# Mutating a minibinder against a hotdog fold thioesterase

The target was a hotdog fold thioesterase from Micrococcales.

Target sequence: MNALPNSPASDATNFTYGGLIEKLGIEFSEISAERAVATMPVVGNTQPYGLLHGGASAALAESLGSMAANAYAPEGQAAAGVDLNITHLRPTFSGIVTGICTAVRLGKTMCVHTVEIFDANKKMVATARITNAIVNVPSRP

Starting minibinder: RELTEEELREIANAALELLGLGNAEVEFIDNSPRYPRVQFYLRLEPGSPKFVRVRIPKKAITAENIAAAIEAVQ

Here is the predicted structure of the unmutated complex.
């Protein structure tokens, strides 16, 4: 039996997806430290020539990595974005894209996830790597 | 033995009933074997972009403990 007097405590936190996720129409279907899945419509997220905006794809990838890293973060800590690298592989014009986020490394101070984004025909639109630092949640003033 | 996702969902729904939150929904359950707690993602109001993440030690998962955790952030 461990010498510790108590097991890790229960906690609860109010969360929102935040304004950008809402504006882009991002909808999560899975959230865990190891894996997250979300969709995003192309309509409303286009660049001037009618293709899915690369920045919207980047926001989808960042959102997935951030939510997964925060699902991992221990009590009193949170994930803070450090780096996002994305490569855009294929244009898409309509429909919905799906981002699939998987953990590469879940460490004490750093998390790394990959995100692959697919169009409705299962063709890869983008691939990304997201690095988050695990930091202490600041005390309120 | 480990609780299944269905059993965890039943316990979470019972917690919501204890709080009188009949319209609330259990969105996601993260029961990763790597972690000592189960994470429940609860939407307390249908259609709201807001949810509550509740983390309960695997050995202490009861409707009462989940309900107490929800009340602590209300």
């Amino acid at each position: 039996m461990n010498a510790l007097p108590n097991s890790p405590a229960s906690d609860a936190t109010n969360f929102t997806y935040g304004g950008l996720i809402e504006k882009l129409g991002i909808e999560f279907s899975e959230i865990s430290a190891e894996r997250a899945v979300a969709t995003m419509p192309v309509v409303g997220n286009t660049q001037p020539y009618g293709l899915l905006h690369g920045g919207a794809s980047a926001a989808l990838a960042e959102s997935l990595g951030s939510m997964a890293a925060n699902a991992y973060a221990p009590e009193g800590q949170a994930a803070a974005g450090v780096d996002l690298n994305i490569t855009h592989l294929r244009p898409t014009f309509s429909g919905i894209v799906t981002g699939i986020c998987t953990a590469v490394r879940l460490g004490k101070t750093m998390c790394v996830h990959t995100v692959e984004i697919f169009d409705a025909n299962k063709k890869m639109v983008a691939t990304a790597r997201i690095t988050n630092a695990i930091v202490n949640v600041p005390s309120r003033p | 033995r480990e609780l299944t996702e269905e059993e965890l969902r039943e316990i979470a729904n019972a917690a919501l009933e204890l709080l009188g939150l009949g319209n609330a929904e259990v969105e996601f359950i993260d029961n990763s074997p790597r972690y000592p707690r189960v994470q429940f993602y609860l939407r307390l109001e249908p259609g709201s972009p807001k949810f509550v993440r509740v983390r309960i030690p695997k050995k202490a998962i009861t409707a009462e403990n989940i309900a107490a955790a929800i009340e602590a952030v209300q």

Every structure and effect on binding described here came from computation, with nothing measured in a lab.

## The binder's first two strands and the loop between them

The first candidate, Pro36Val, replaced a binder loop proline that only grazed the target's Pro8. By the model, it was far less likely to bind than the starting design, which remained the best so far. The variant could not be placed reliably on the target. Since the proline made so little contact, its value may have lain in holding the loop in shape.

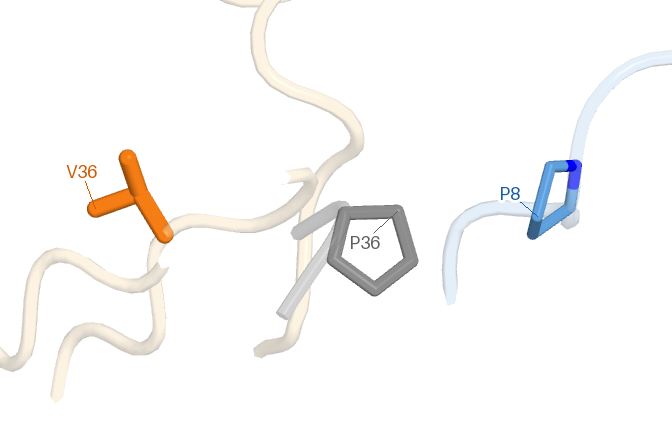
Pro36Val overlaid on the earlier design's pose near target Pro8, with the old side chain gray, the new one orange and the target blue. Throughout, dashed lines are the polar contacts of just the one model drawn; only those that persist from model to model count as bonds in the text.

Glu27Gln removed a negative charge from the binder's first strand, at a residue with no lasting hold on the target. The predicted chance of binding stayed about level, and glutamate was retained. Glutamine found no steady partner either, which suggested that this charge mattered little.

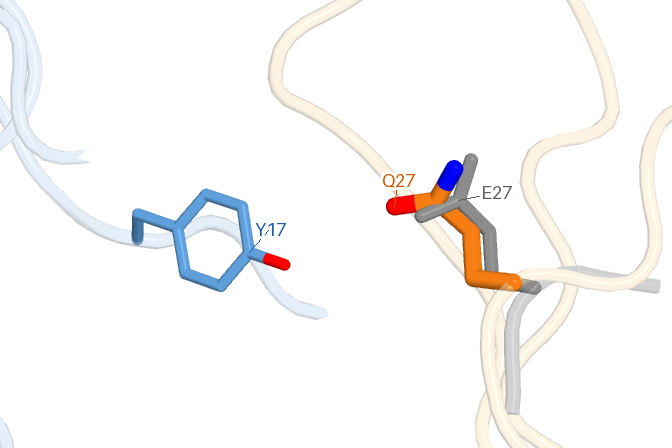
Glu27Gln, shown with target Tyr17.

On the second strand, Tyr41Phe took the hydroxyl off a ring that rested against the target's Ile31. The model judged this candidate less likely to bind, so tyrosine stayed. Phenylalanine still met Ile31 and also reached target Phe15, so the contacts did not explain the loss. The hydroxyl may have suited a partly exposed site.

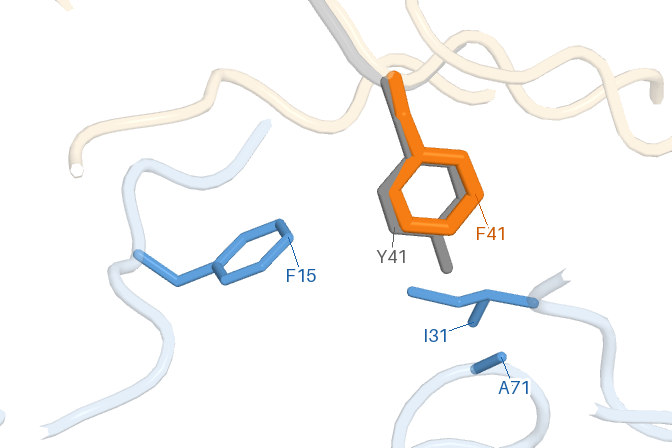
Tyr41Phe among target Phe15, Ile31 and Ala71.

Arg37Gln changed another second-strand residue. The arginine lay against target Pro8, hydrogen-bonded to the backbone of Ala9 and formed salt bridges with Asp11 and Glu75. Binding came out about as likely as before in the model, and the mutation was not adopted. Glutamine merely brushed target Ala9 and Asp11, and the binder's Arg55 lost its own salt bridge to Asp11. Exposed charge pairs compete with water, so these may have been worth less than they appeared.

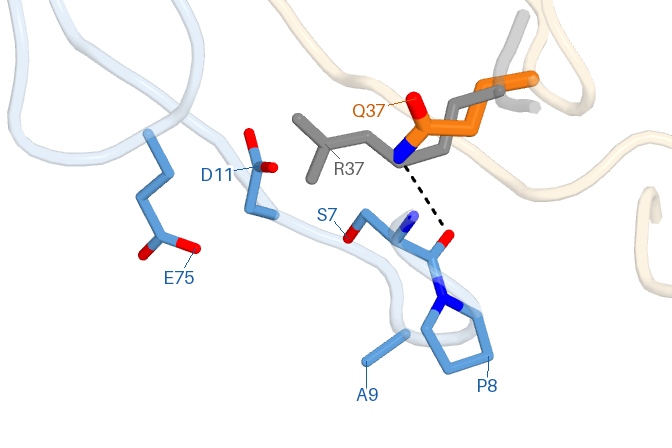
Arg37Gln with target Ser7, Pro8, Ala9, Asp11 and Glu75.

Back on the first strand, Phe28Ser replaced a binder ring that lay across the target's own Phe28, along with Ser29, Glu30 and Ile31. The result was less likely to bind, by the model, and was set aside. Serine only skimmed Ser29 through Ile31. New contacts elsewhere, including hydrogen bonds from binder Glu27 and the Pro49 backbone to target Tyr17, apparently could not make up for the lost nonpolar surface.

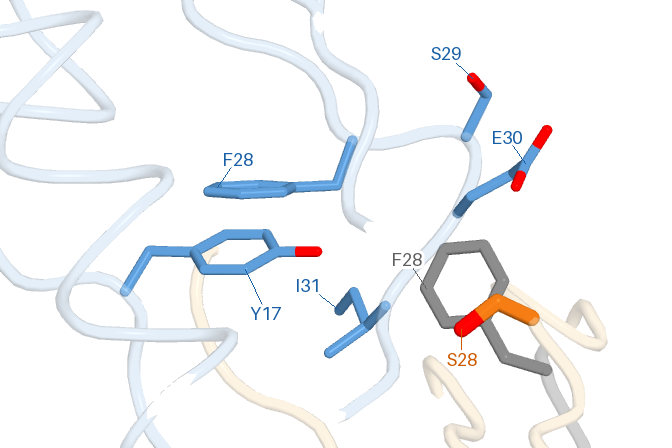
Binder Phe28Ser beside target Tyr17 and Phe28 through Ile31.

Asp30Ile put a branched, nonpolar side chain where a first-strand aspartate had touched target Ser32. This lowered the modelled likelihood of binding, and aspartate stayed. Isoleucine reached target Ala71, but binder Phe28 parted from target Phe28, and binder Arg53 lost its hold on target Phe15 and the Asn70 backbone. Accommodating it may have unsettled the wider interface.

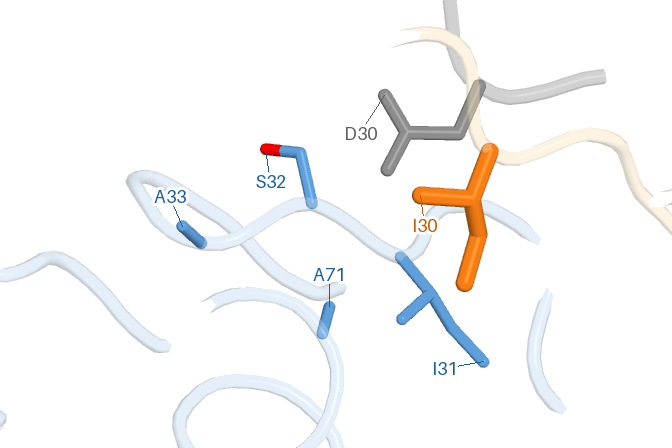
Asp30Ile with target Ile31, Ser32, Ala33 and Ala71.

Phe28Met exchanged the binder ring covering target Phe28 through Ile31 for a flexible, sulfur-containing chain. The model rated it more likely to bind, and it became the best design so far. Methionine covered the same stretch, while binder Asp30 gained a contact with target Ile31. Together with the serine result, this suggested that the site needed a sizable nonpolar group, and that a pliable one fitted better than a rigid ring.

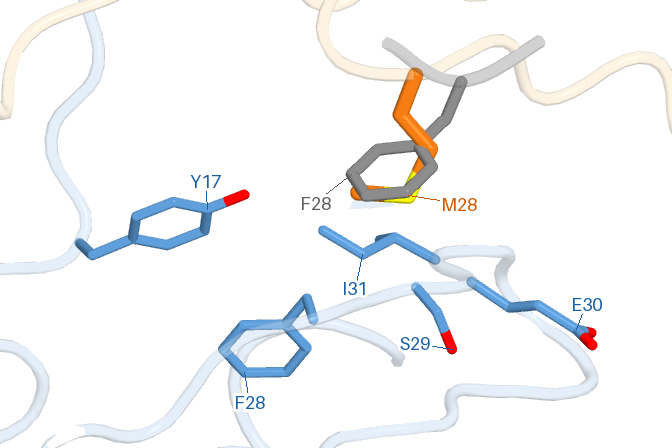
Binder Phe28Met beside target Tyr17 and Phe28 through Ile31.

## The third strand and the contact at target Ser32

Phe51Met was made on top of Phe28Met. Phe51 sat in the binder's third strand, pairing backbone to backbone with target Phe15 and leaning on Phe15 and Tyr17. Binding became more likely in the model, and both methionines were carried forward.

Met51 kept the same partners. Elsewhere, binder Glu27 settled against target Tyr17 and binder Arg53 against Thr13, while other contacts lapsed, including binder Tyr41's with Ile31. A flexible chain may have fitted the aromatic pair more easily, though the contacts gave no clear answer.

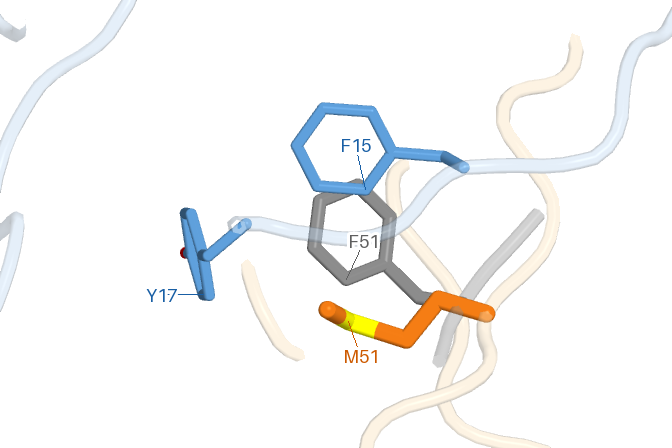
Phe51Met next to target Phe15 and Tyr17.

Asp30Ser shortened and neutralized the first-strand aspartate, which by then touched target Ile31 and Ser32. This candidate was predicted to be far less likely to bind and was dropped. Serine hydrogen-bonded to the Ile31 backbone, and target Glu34 gained a hydrogen bond from the binder's Ser32 while losing its packing against binder Arg34. Those modest shifts did not account for so large a fall.

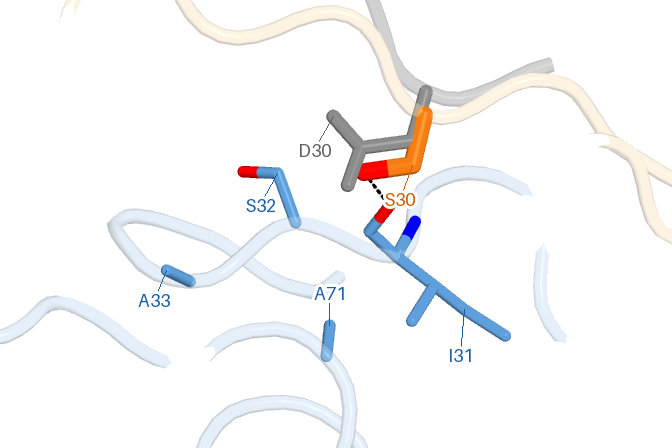
Asp30Ser with target Ile31, Ser32, Ala33 and Ala71.

Val52Glu introduced a charge on the third strand, where valine had lightly brushed target Ala12 through Phe15. The model found binding less likely, leaving the best design so far unchanged. Glutamate lay against target Asn14, and contacts shifted elsewhere, with binder Glu27 losing its grip on target Tyr17. Glutamate favors strands less than a beta-branched residue such as valine does, which may have weakened the pairing.

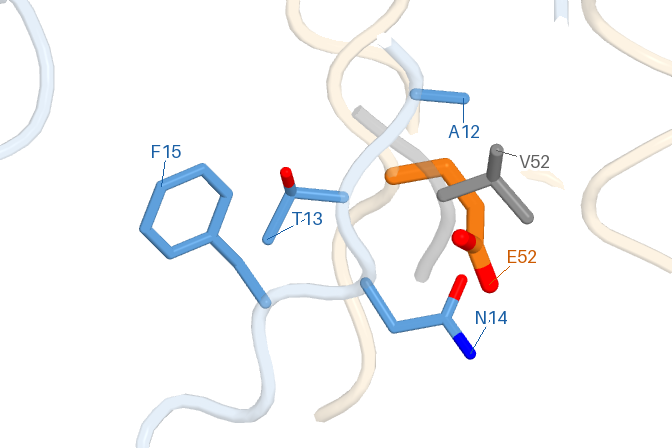
Val52Glu opposite target Ala12 through Phe15.

Farther along that strand came Arg55His. The arginine paired its backbone with target Asp11, lay against that residue, formed a salt bridge with it and hydrogen-bonded to the backbone of Ala73. With histidine, the computed likelihood of binding fell sharply, and arginine was retained. No dependable bound arrangement emerged. Histidine, shorter and mostly uncharged, probably could not reproduce the arginine's side-chain links.

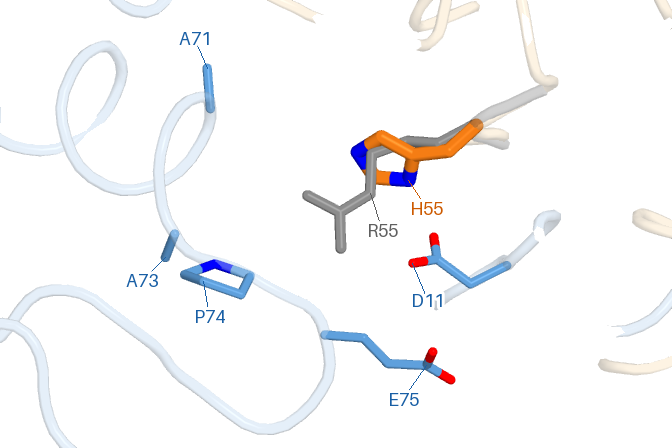
Arg55His overlaid on the earlier design's pose, with target Asp11, Ala71 and Ala73 through Glu75.

Val52Thr swapped a methyl for a hydroxyl on the valine that skimmed target Ala12 through Phe15. By the model, this candidate was more likely to bind, and Thr52 joined the two methionines. Threonine hydrogen-bonded to target Asn14. Among other shifts, binder Tyr41 regained target Ile31 and binder Tyr35 formed a hydrogen bond with Glu34. Unlike glutamate, threonine offered a polar group while keeping valine's branched shape, a plausible reason for their different outcomes.

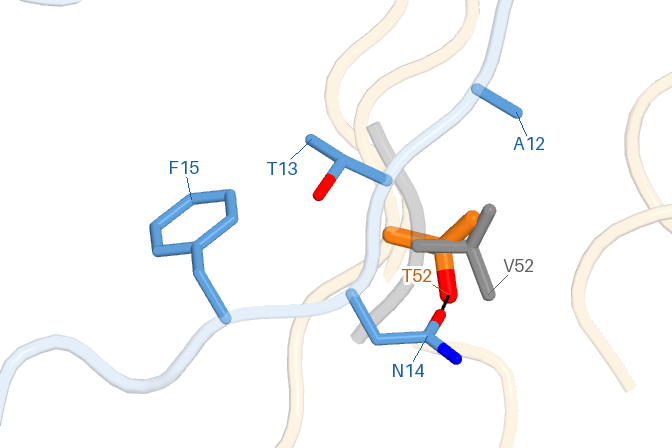
Val52Thr opposite target Ala12 through Phe15.

Asp30Ser was then tried in this updated design, where the aspartate touched only target Ser32. Once again the model made it far less likely to bind, and it was discarded. Serine kept that contact and added a hydrogen bond to the target's Ile31 backbone, so the contacts again left the loss unexplained. Since isoleucine had also fared worse, the aspartate's charge may have mattered, perhaps by organizing the neighboring binder loop.

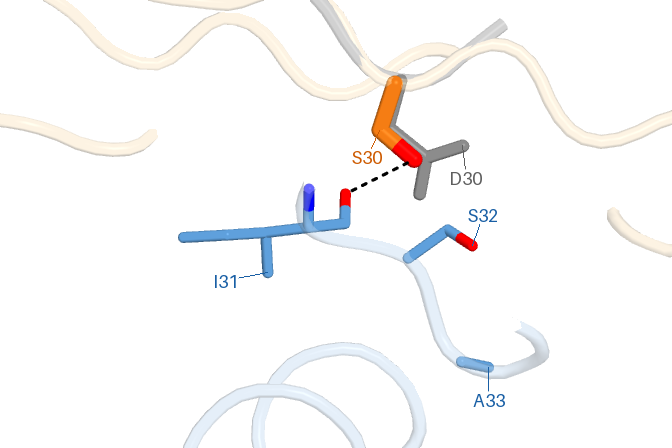
Asp30Ser with target Ile31, Ser32 and Ala33.

## The loop facing target Glu34

Tyr35Phe removed the hydroxyl from a binder loop residue that rested on target Glu34 and hydrogen-bonded to it. The predicted likelihood of binding rose, and the mutation was added to the best design so far. Phenylalanine gave up the hydrogen bond but nestled against target Ala33, Glu34 and Tyr72, recovering the Ala33 and Tyr72 contacts that tyrosine had made in the starting design. This patch seemed to reward nonpolar packing more than a polar link.

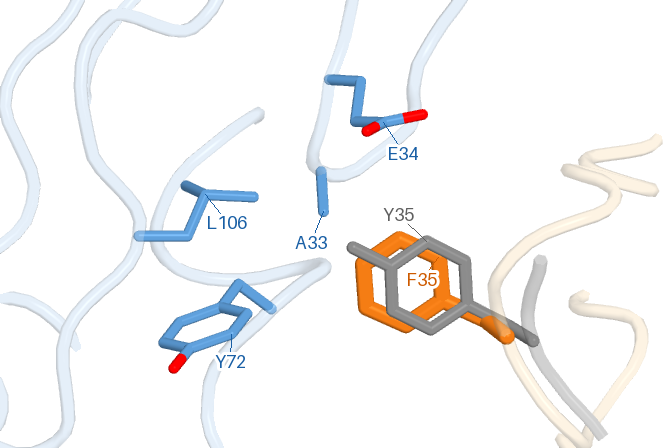
Tyr35Phe among target Ala33, Glu34, Tyr72 and Leu106.

## The strands facing target Asp11 and Phe15

Arg55Ser put a small polar residue in place of the arginine that linked target Asp11 and Ala73. The model scored it as less likely to bind, and it was not kept. Backbone pairing with Asp11 survived, but the salt bridge, the packing and the bond to Ala73 disappeared, as did binder Pro36's contact with target Pro8. The strand pairing evidently supplied only part of this position's value.

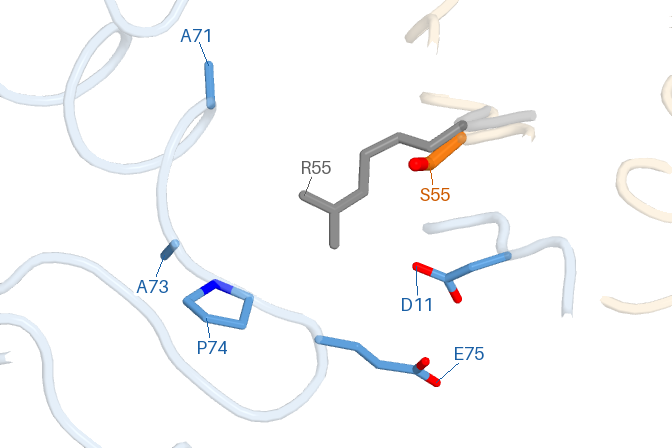
Arg55Ser with target Asp11, Ala71 and Ala73 through Glu75.

Arg55Val replaced the same arginine, with its ties to target Asp11 and Ala73, by a strand-favoring residue. Binding was again less likely in the model, so arginine remained. Valine kept only the backbone pairing, and binder Arg37 traded its bonds to target Ala9 and Asp11 for one to the Ala71 backbone. All three replacements pointed to a need for arginine's reach and positive charge.

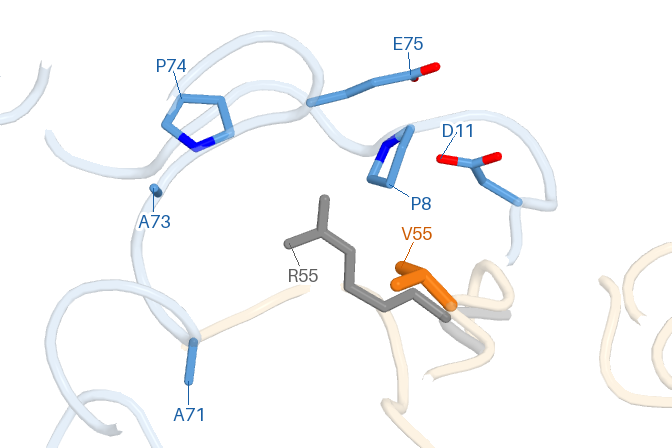
Arg55Val with target Pro8, Asp11, Ala71 and Ala73 through Glu75.

Tyr41Val substituted a short, branched side chain for the second-strand ring, which now lay against target Phe15 and Ile31. This candidate was far less likely to bind, according to the model, and tyrosine stayed. The prediction settled on no trustworthy placement. Valine was probably too short to span those residues, which would fit the smaller penalty seen when phenylalanine preserved the ring.

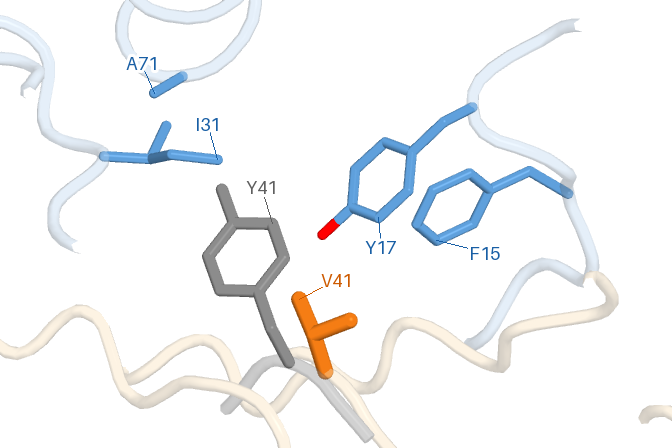
Tyr41Val with target Phe15, Tyr17, Ile31 and Ala71.

Met51Arg placed a charge at the third-strand position that paired with target Phe15 and rested on Phe15 and Tyr17. The modelled chance of binding was essentially unchanged, and methionine was kept. Arginine preserved both the backbone bond and the packing, suggesting that a long, flexible side chain could serve here with or without a charge.

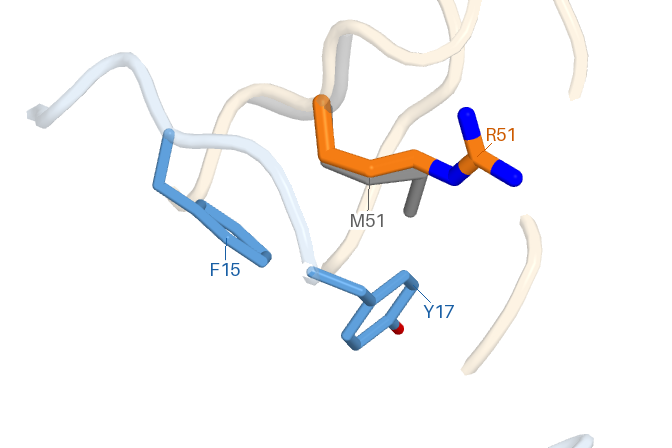
Met51Arg next to target Phe15 and Tyr17.

## The interface as a whole

The best design overall was Phe28Met + Tyr35Phe + Phe51Met + Val52Thr. By the model, it was far more likely to bind than the starting design, and its interface was predicted with confidence.

Final sequence: RELTEEELREIANAALELLGLGNAEVEMIDNSPRFPRVQFYLRLEPGSPKMTRVRIPKKAITAENIAAAIEAVQ

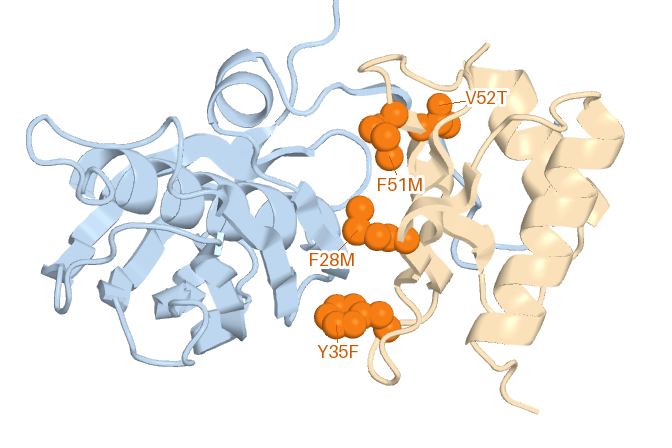
The final complex, with the target pale blue, the binder pale orange and the side chains that differ from the start as orange spheres.

The predictions favored a binder whose third strand paired with the target's backbone, through binder positions 51, 53 and 55 opposite Phe15, Thr13 and Asp11. Along that strand, they preferred a long, flexible side chain at 51, a small, branched polar one at 52 facing target Asn14, and arginine at 55. Around it, they favored methionine at binder position 28 across target Phe28 through Ile31, phenylalanine at 35 against Ala33 and Tyr72, and tyrosine at 41 against Phe15 and Ile31.

The changes to avoid, by the model, were shrinking binder positions 28, 41 or 55 to small residues, putting histidine at 55 or glutamate at 52, and replacing Asp30 or Pro36. Those last two made little contact yet were sensitive to mutation, while the well-connected Arg37 tolerated glutamine, so contacts alone were an unreliable guide to which binder residues the predictions depended on.